Side-chain changes in a minibinder against a Phyllobacteriaceae aspartyl protease

The starting design was a 93-residue minibinder that laid four strands and a loop against its target, an aspartyl protease from Phyllobacteriaceae.

Target sequence, possibly one domain of the protein: MTDNQETIWTKIGFDQPVDNLIQNGPTASVAIRSPDGGDVVRAVALFDTGAAGTAIGPDLANRLTLQPIDSGVIHEAGRDPLSAPFFRVQIIIPGIGSWIELDVAGLPALARPHDILIGRDFLSHFRFSVDFTEGRVALHFKNEASTT

Starting binder: SGYKVLIEKLSPTEFKVKVITPEVTVPFVFNVADPDIELEDLPVEIEFVPDLSEGKTYVFVEVYDKDGNLLVEAVFDQNGNKLSQVDYDVDGR

In silico complex, binder last:
């Protein structure tokens, strides 16, 4: 325990109905935009511990008029290699309060109900918790300041 | 907490939504392909997303049908300016 600025865990909740959590996974509505400006768009994001990197669907990339910053090859089990664009985006996850810039892959198969898979590139900065029995979803992080 | 939502069916394929918050009223119109969607079974969700770094708050408005399918989503700033909208039931479901 320090003399000033005690370490405080901040909790940001994304609780959802139990049936929805089981069916769709831990999700949140996020704000997303191109780093070059333009419209702010709503997107449904899945917090996906099984994904190393963050990905977006093609409809979302088109709505944001994103220009690829790079391209790569994505291997999917049982399919031929697929060339995929990579994009730079900015996202606000509710409760964090600021735009976070990420480089994300375009994932052609990503479809309803998810527009974004938020991977471990983002999640590794947080304690991430899911309680399927109570419908509780949360990100926890340490900070030195009140959020008011 | 205190917001109201008014929805009006203007035609078989067109709805008007008015979201009234203490700070702003945001009207918008959306279209559907299915003419049998009735007014009384349209749940609405409102979400507020603060952007503290730029001193803004985004307002998300989502309207669903009775089966939970998303019909429209729209984003406004705190002054009621529309930033984006997608009508989901218009592209030949």
């Amino acid at each position: 325990m320090t003399d000033n600025q005690e370490t405080i865990w901040t909790k940001i909740g994304f609780d959802q109905p139990v049936d929805n959590l089981i069916q769709n996974g831990p999700t949140a509505s996020v704000a997303i935009r191109s780093p070059d400006g333009g419209d702010v768009v709503r997107a449904v994001a899945l917090f996906d511990t099984g994904a190393a990197g963050t990905a977006i669907g093609p409809d979302l990339a088109n709505r944001l008029t994103l220009q690829p910053i790079d391209s790569g090859v994505i291997h999917e089990a049982g399919r031929d290699p697929l060339s995929a664009p990579f994009f730079r985006v900015q996202i606000i996850i509710p409760g964090i309060g600021s735009w976070i810039e990420l480089d994300v892959a375009g994932l052609p198969a990503l479809a309803r109900p998810h527009d974004i898979l938020i991977g471990r590139d983002f999640l590794s900065h947080f304690r991430f918790s899911v309680d399927f029995t109570e419908g509780r979803v949360a990100l926890h992080f340490k900070n030195e300041a009140s959020t008011t | 907490s205190g917001y109201k939502v008014l929805i009006e069916k203007l035609s078989p394929t067109e709805f008007k939504v008015k979201v009234i918050t203490p700070e702003v009223t945001v009207p918008f119109v959306f279209n559907v392909a299915d003419p049998d969607i009735e007014l009384e079974d349209l749940p609405v969700e409102i979400e507020f997303v603060p952007d503290l770094s730029e001193g803004k708050t985004y307002v998300f408005v989502e309207v669903y049908d009775k089966d939970g399918n998303l019909l429209v989503e729209a984003v406004f700033d705190q002054n009621g300016n529309k930033l984006s909208q997608v009508d989901y039931d218009v592209d030949g479901r």

All structures, and all gains, losses and ties described here, were computed rather than measured.

Target R42 lay at the center of the interface, surrounded by binder F60 and V75 and salt-bridged to binder E47, E62 and E73. On one side, binder V49, D51 and Y58 covered target I92, P94 and W99, while binder E54 paired with target R33. On the other, binder S84 hydrogen-bonded to the backbone of target V40, and binder V86 met target R63. Each candidate below carried changes to the template, meaning the best binder up to that point.

1. V75D+S84Y was assessed, and the binder was predicted to fall far short of the template. V75 had rested against target V41 and R42, beside the backbone hydrogen bond made by S84. The candidate could not be placed reliably. Burying a carboxylate, crowding the serine's site with a ring, or both may have been responsible.

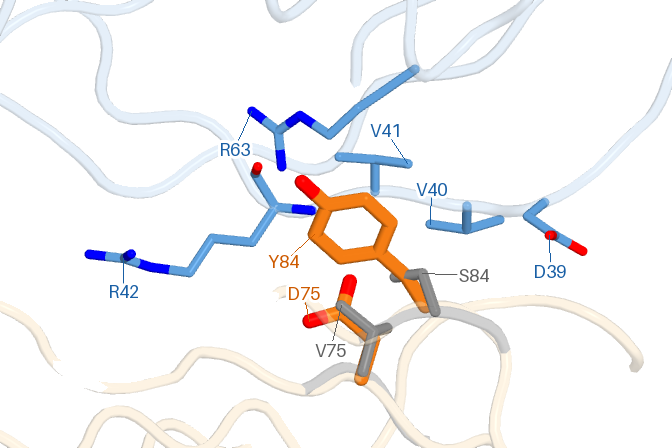
V75D+S84Y is overlaid on the earlier pose near target V40, V41 and R42, with old side chains gray, new ones orange and target residues blue. Throughout, dashed lines are the polar contacts of just the one model drawn; the description keeps to bonds found in a majority of the models.

2. When the binder took on L52F+E73D, its predicted engagement improved, and it became the template. F52 kept the backbone hydrogen bond to target G97. The shorter D73 still paired with target R42 but no longer with R63, and binder V49 lost contact with target I92. These contacts did not explain the gain.

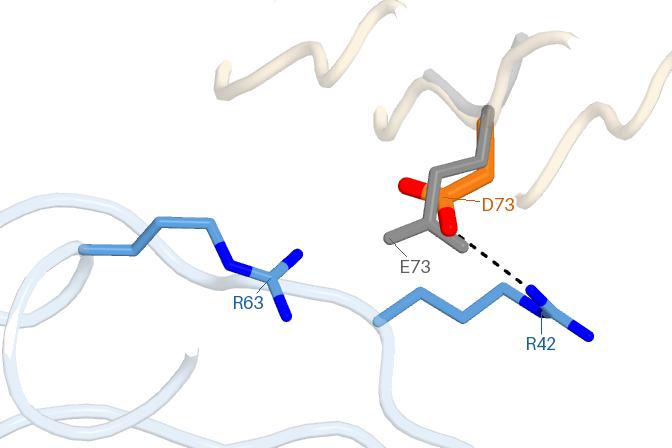
E73D is shown with target R42 and R63.

3. The binder bearing P27T+V86K outperformed the template in the predictions, and both changes were carried forward. Position 27 had no steady target contact before or after, though threonine generally suits a strand better than proline. K86 lay against target R63 as valine had, and binder D73 regained its salt bridge to that arginine. Either change could have helped.

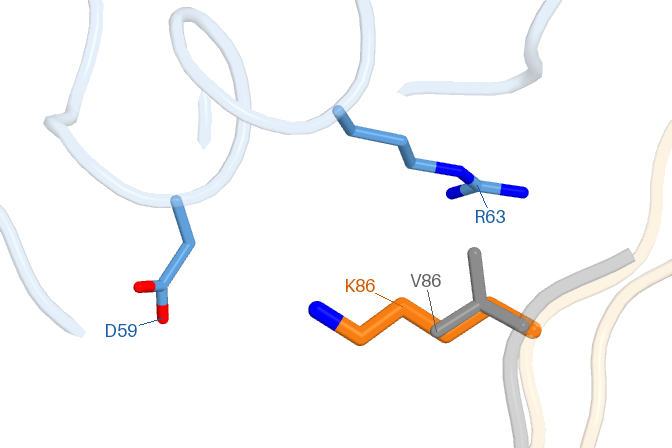
V86K is shown with target D59 and R63.

4. Computationally, the binder carrying E47N+G92E bound comparably to the template, which was retained. E47 had only grazed target S29 in this template, and N47 made no lasting contact. Position 92 made none in either form, so little appeared to be at stake.

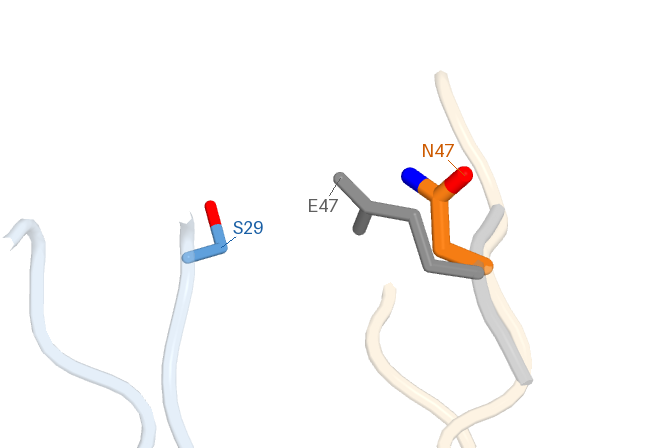
E47N is shown with target S29.

5. Bearing V49H+F60N, the binder was predicted to bind far less strongly and was set aside. V49 had contacted target I92 and P94, while F60 had spanned target S29, V30, A31 and R42. No dependable binding arrangement emerged, plausibly because polar groups had replaced two nonpolar contacts at once.

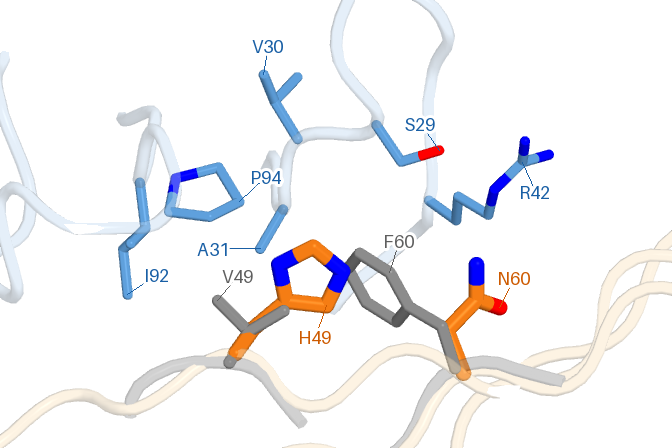
V49H+F60N is overlaid on the earlier pose near target S29, V30, A31, R42, I92 and P94.

6. L70N+K86L was assessed, and the modelled binder performed like the template without replacing it. Position 70 remained marginal, brushing target R42 and now R112, while L86 kept the contact with target R63. Binder E47 and R93 gained contacts with target S29 and D59, respectively, but binder D73 lost its bridge to target R63 and binder S84 its contact with target V41. Gains and losses may have cancelled.

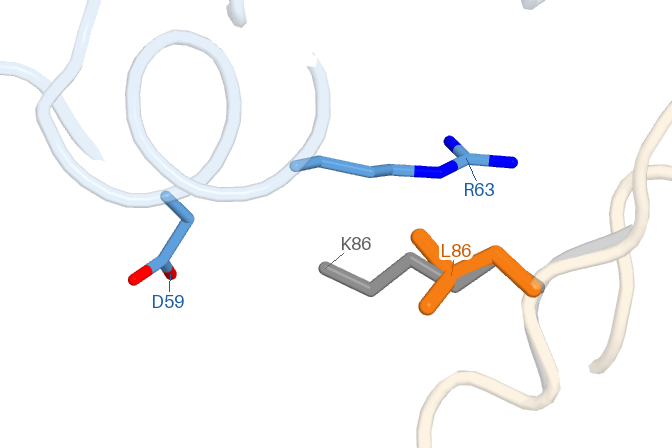
K86L is shown with target D59 and R63.

7. With F60L+E62A, the binder's expected engagement was enhanced, and this candidate became the template. L60 kept target S29, V30 and R42 but released A31, and A62 still touched target R42 without the former salt bridge. That arginine gained a salt bridge from binder E45 and a hydrogen bond from binder Y64. Elsewhere, binder E47 met target P94 and binder Y58 left target I92. The two smaller side chains may together have let the arginine reach new partners.

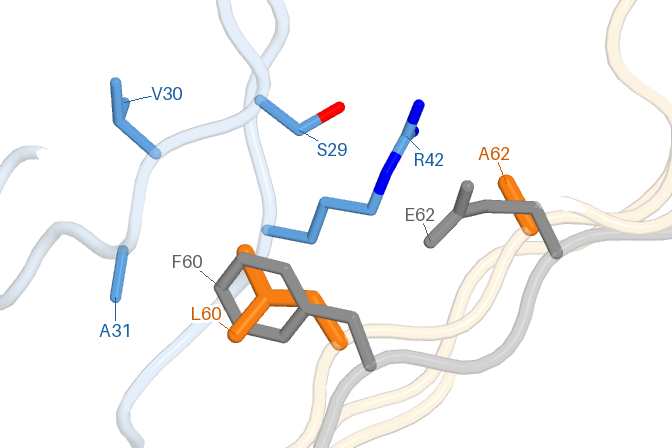
F60L+E62A is shown with target S29, V30, A31 and R42.

8. The binder bearing D51M+L60E underperformed the template by a wide computed margin and was dropped. D51 had touched target I92 and hydrogen-bonded to target W99, a bond methionine would replace poorly. Glutamate brought charge to the site where L60 had met target S29, V30 and R42. Either could have been costly, but the pose was too uncertain to show new contacts.

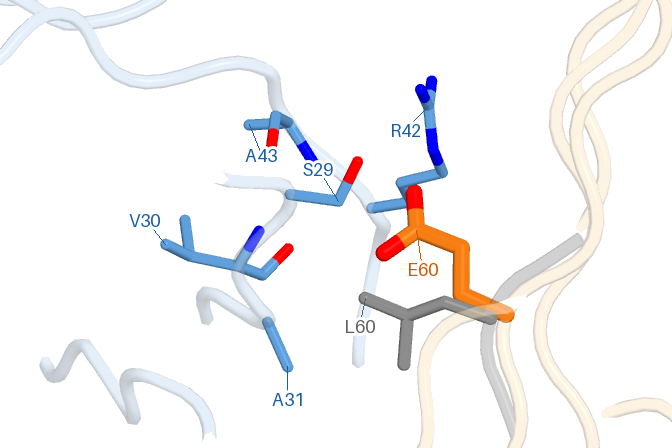
L60E is overlaid on the earlier pose near target S29, V30, A31 and R42.

9. Computationally, the binder carrying Y64H+R93D bound about as well as the template, which stayed in place. H64 lost the tyrosine's hydrogen bond to target R42, and position 93 had no steady contact either way. That hydrogen bond therefore seemed dispensable.

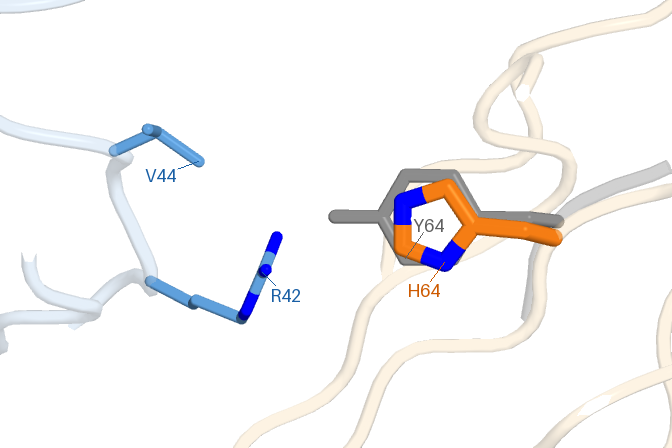
Y64H is shown with target R42 and V44.

10. Bearing E45R+A62L, the binder was predicted to bind much more weakly and was not kept. E45 and A62 had both engaged target R42, and the candidate found no reliable placement. Arginine presumably turned an attraction into a repulsion, while leucine may have crowded the same site.

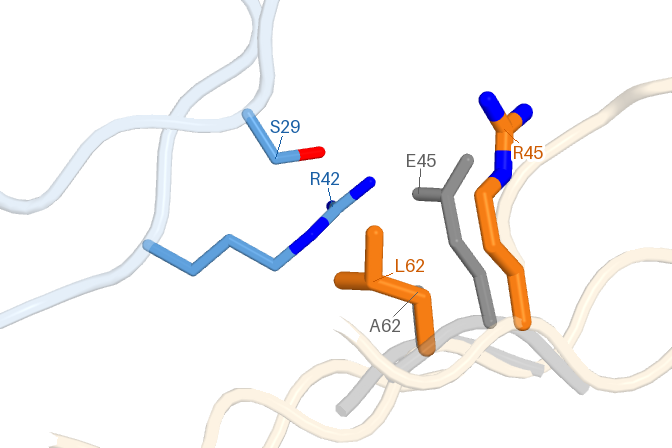
E45R+A62L is overlaid on the earlier pose near target S29 and R42.

11. V61A+A62P was assessed, and its predicted binding fell far below that of the template, which was retained. V61 had only skimmed target R42, whereas A62 had lain against it. No trustworthy pose was obtained. Proline removes a backbone hydrogen-bond donor and alanine favors strands less than valine, so the strand itself may have suffered.

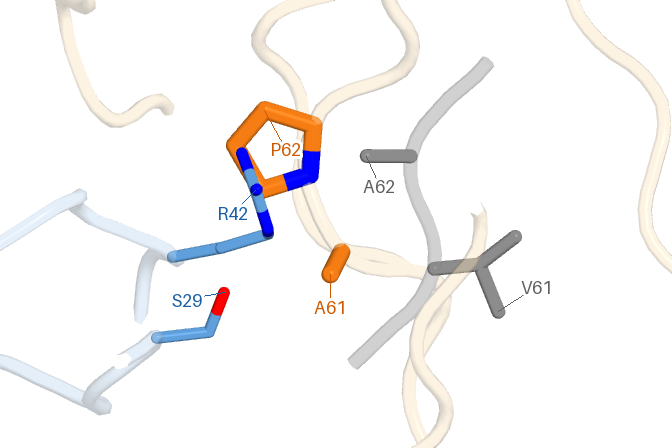
V61A+A62P is overlaid on the earlier pose near target S29 and R42.

12. When the binder took on E54R+A62I, its modelled engagement was severely impaired, and the template stood. R54 put a positive charge near target R33 where there had been a salt bridge. I62 still touched target R42, but binder E45 and Y64 lost their bonds to it, and binder L60 left target V30, suggesting crowding by the branched side chain. A new contact between binder L83 and target V40 evidently did not compensate.

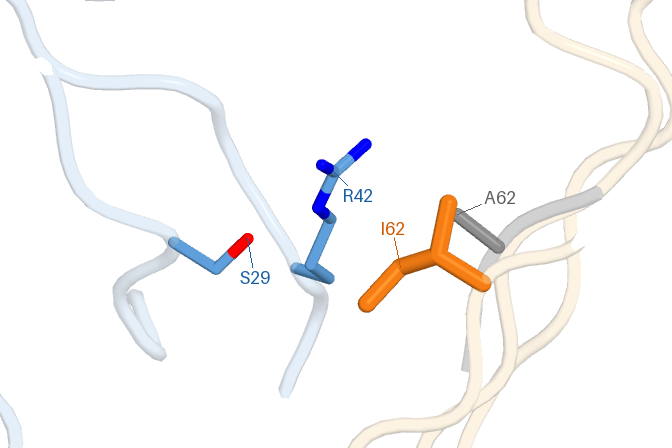
A62I is shown with target S29 and R42.

13. The binder bearing A62F+D73E greatly underperformed the template in the predictions and was discarded. A62 and D73 had both touched target R42, with D73 salt-bridged to it and to target R63. The candidate could not be positioned with confidence. Because the starting design had accommodated E73, the bulky ring was the likelier cause, though it was not tested alone.

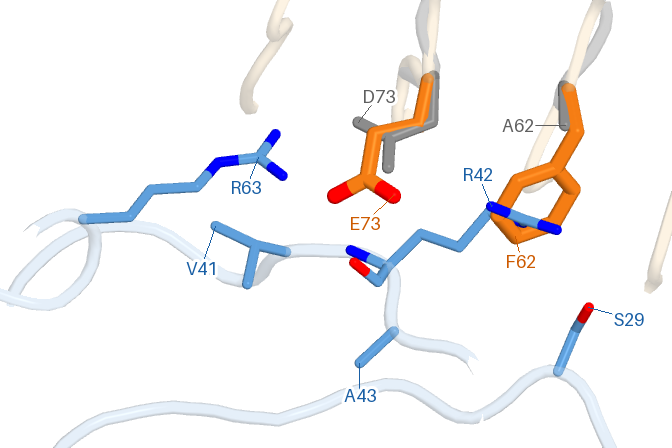
A62F+D73E is overlaid on the earlier pose near target S29, R42 and R63.

14. Computationally, the binder carrying E54D+S84K bound very unfavorably compared with the template and was not adopted. E54 had paired with target R33, and S84 had touched target D39 and bonded to the backbone of target V40. With no settled pose, the causes could only be inferred: aspartate may have been too short, or lysine too long.

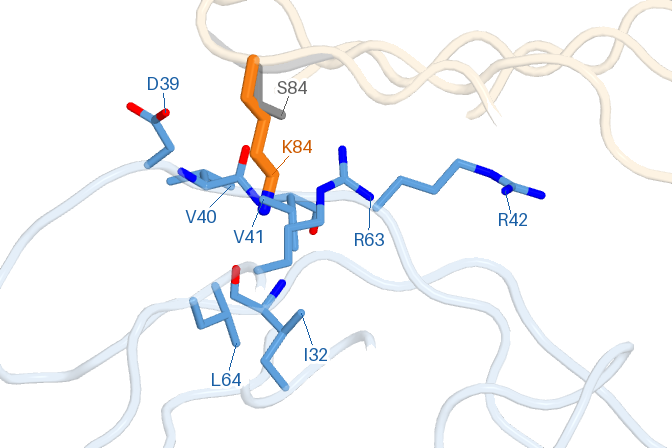
S84K is overlaid on the earlier pose near target D39, V40, V41 and R63.

15. Bearing Y58F+R93K, the binder was predicted to bind with essentially unchanged strength, and the template was kept. F58 preserved the contacts with target V40 and W99 and added I92, while position 93 again had no steady partner. The tyrosine hydroxyl appeared unnecessary.

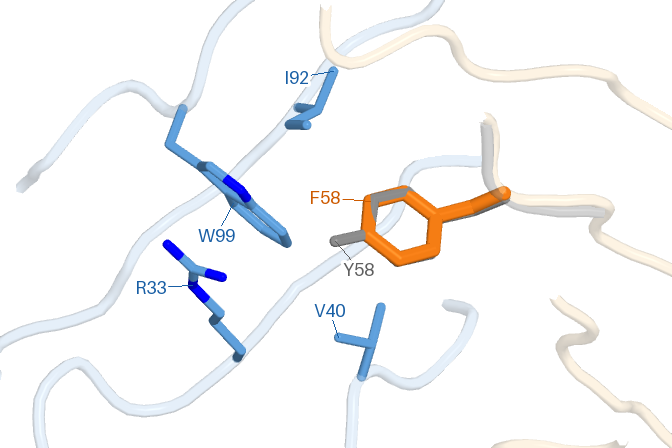
Y58F is shown with target R33, V40, I92 and W99.

The best design was candidate 7, which carried P27T+L52F+F60L+E62A+E73D+V86K relative to the start. It was predicted to be far better than the starting design, and its interface was modelled with confidence.

Final binder: SGYKVLIEKLSPTEFKVKVITPEVTVTFVFNVADPDIELEDLPVEIEFVPDFSEGKTYVLVAVYDKDGNLLVDAVFDQNGNKLSQKDYDVDGR

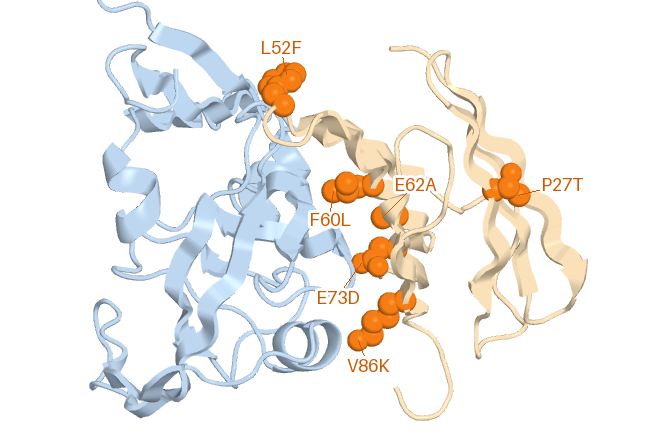
The final complex is shown with the target pale blue, the binder pale orange and side chains that differ from the start as orange spheres.

Overall, the predictions favored surrounding target R42 with compact nonpolar side chains, binder L60, A62 and V75, and with acids at binder positions 45 and 73. Around this center, the favored binder kept nonpolar V49 against target I92 and P94, D51 and an aromatic residue 58 against target W99, and a backbone bond from residue 52 to target G97. It also kept E54 opposite target R33 and the small hydrogen-bonding S84 beside target V40, while position 86 accepted lysine or leucine. Because changes came in pairs, individual blame remained uncertain, but the predictions disfavored candidates with large hydrophobic residues or proline at binder position 62, polar or charged residues at 49, 60 or 75, arginine at 45 or 54, methionine at 51, aspartate at 54, or a large side chain at 84.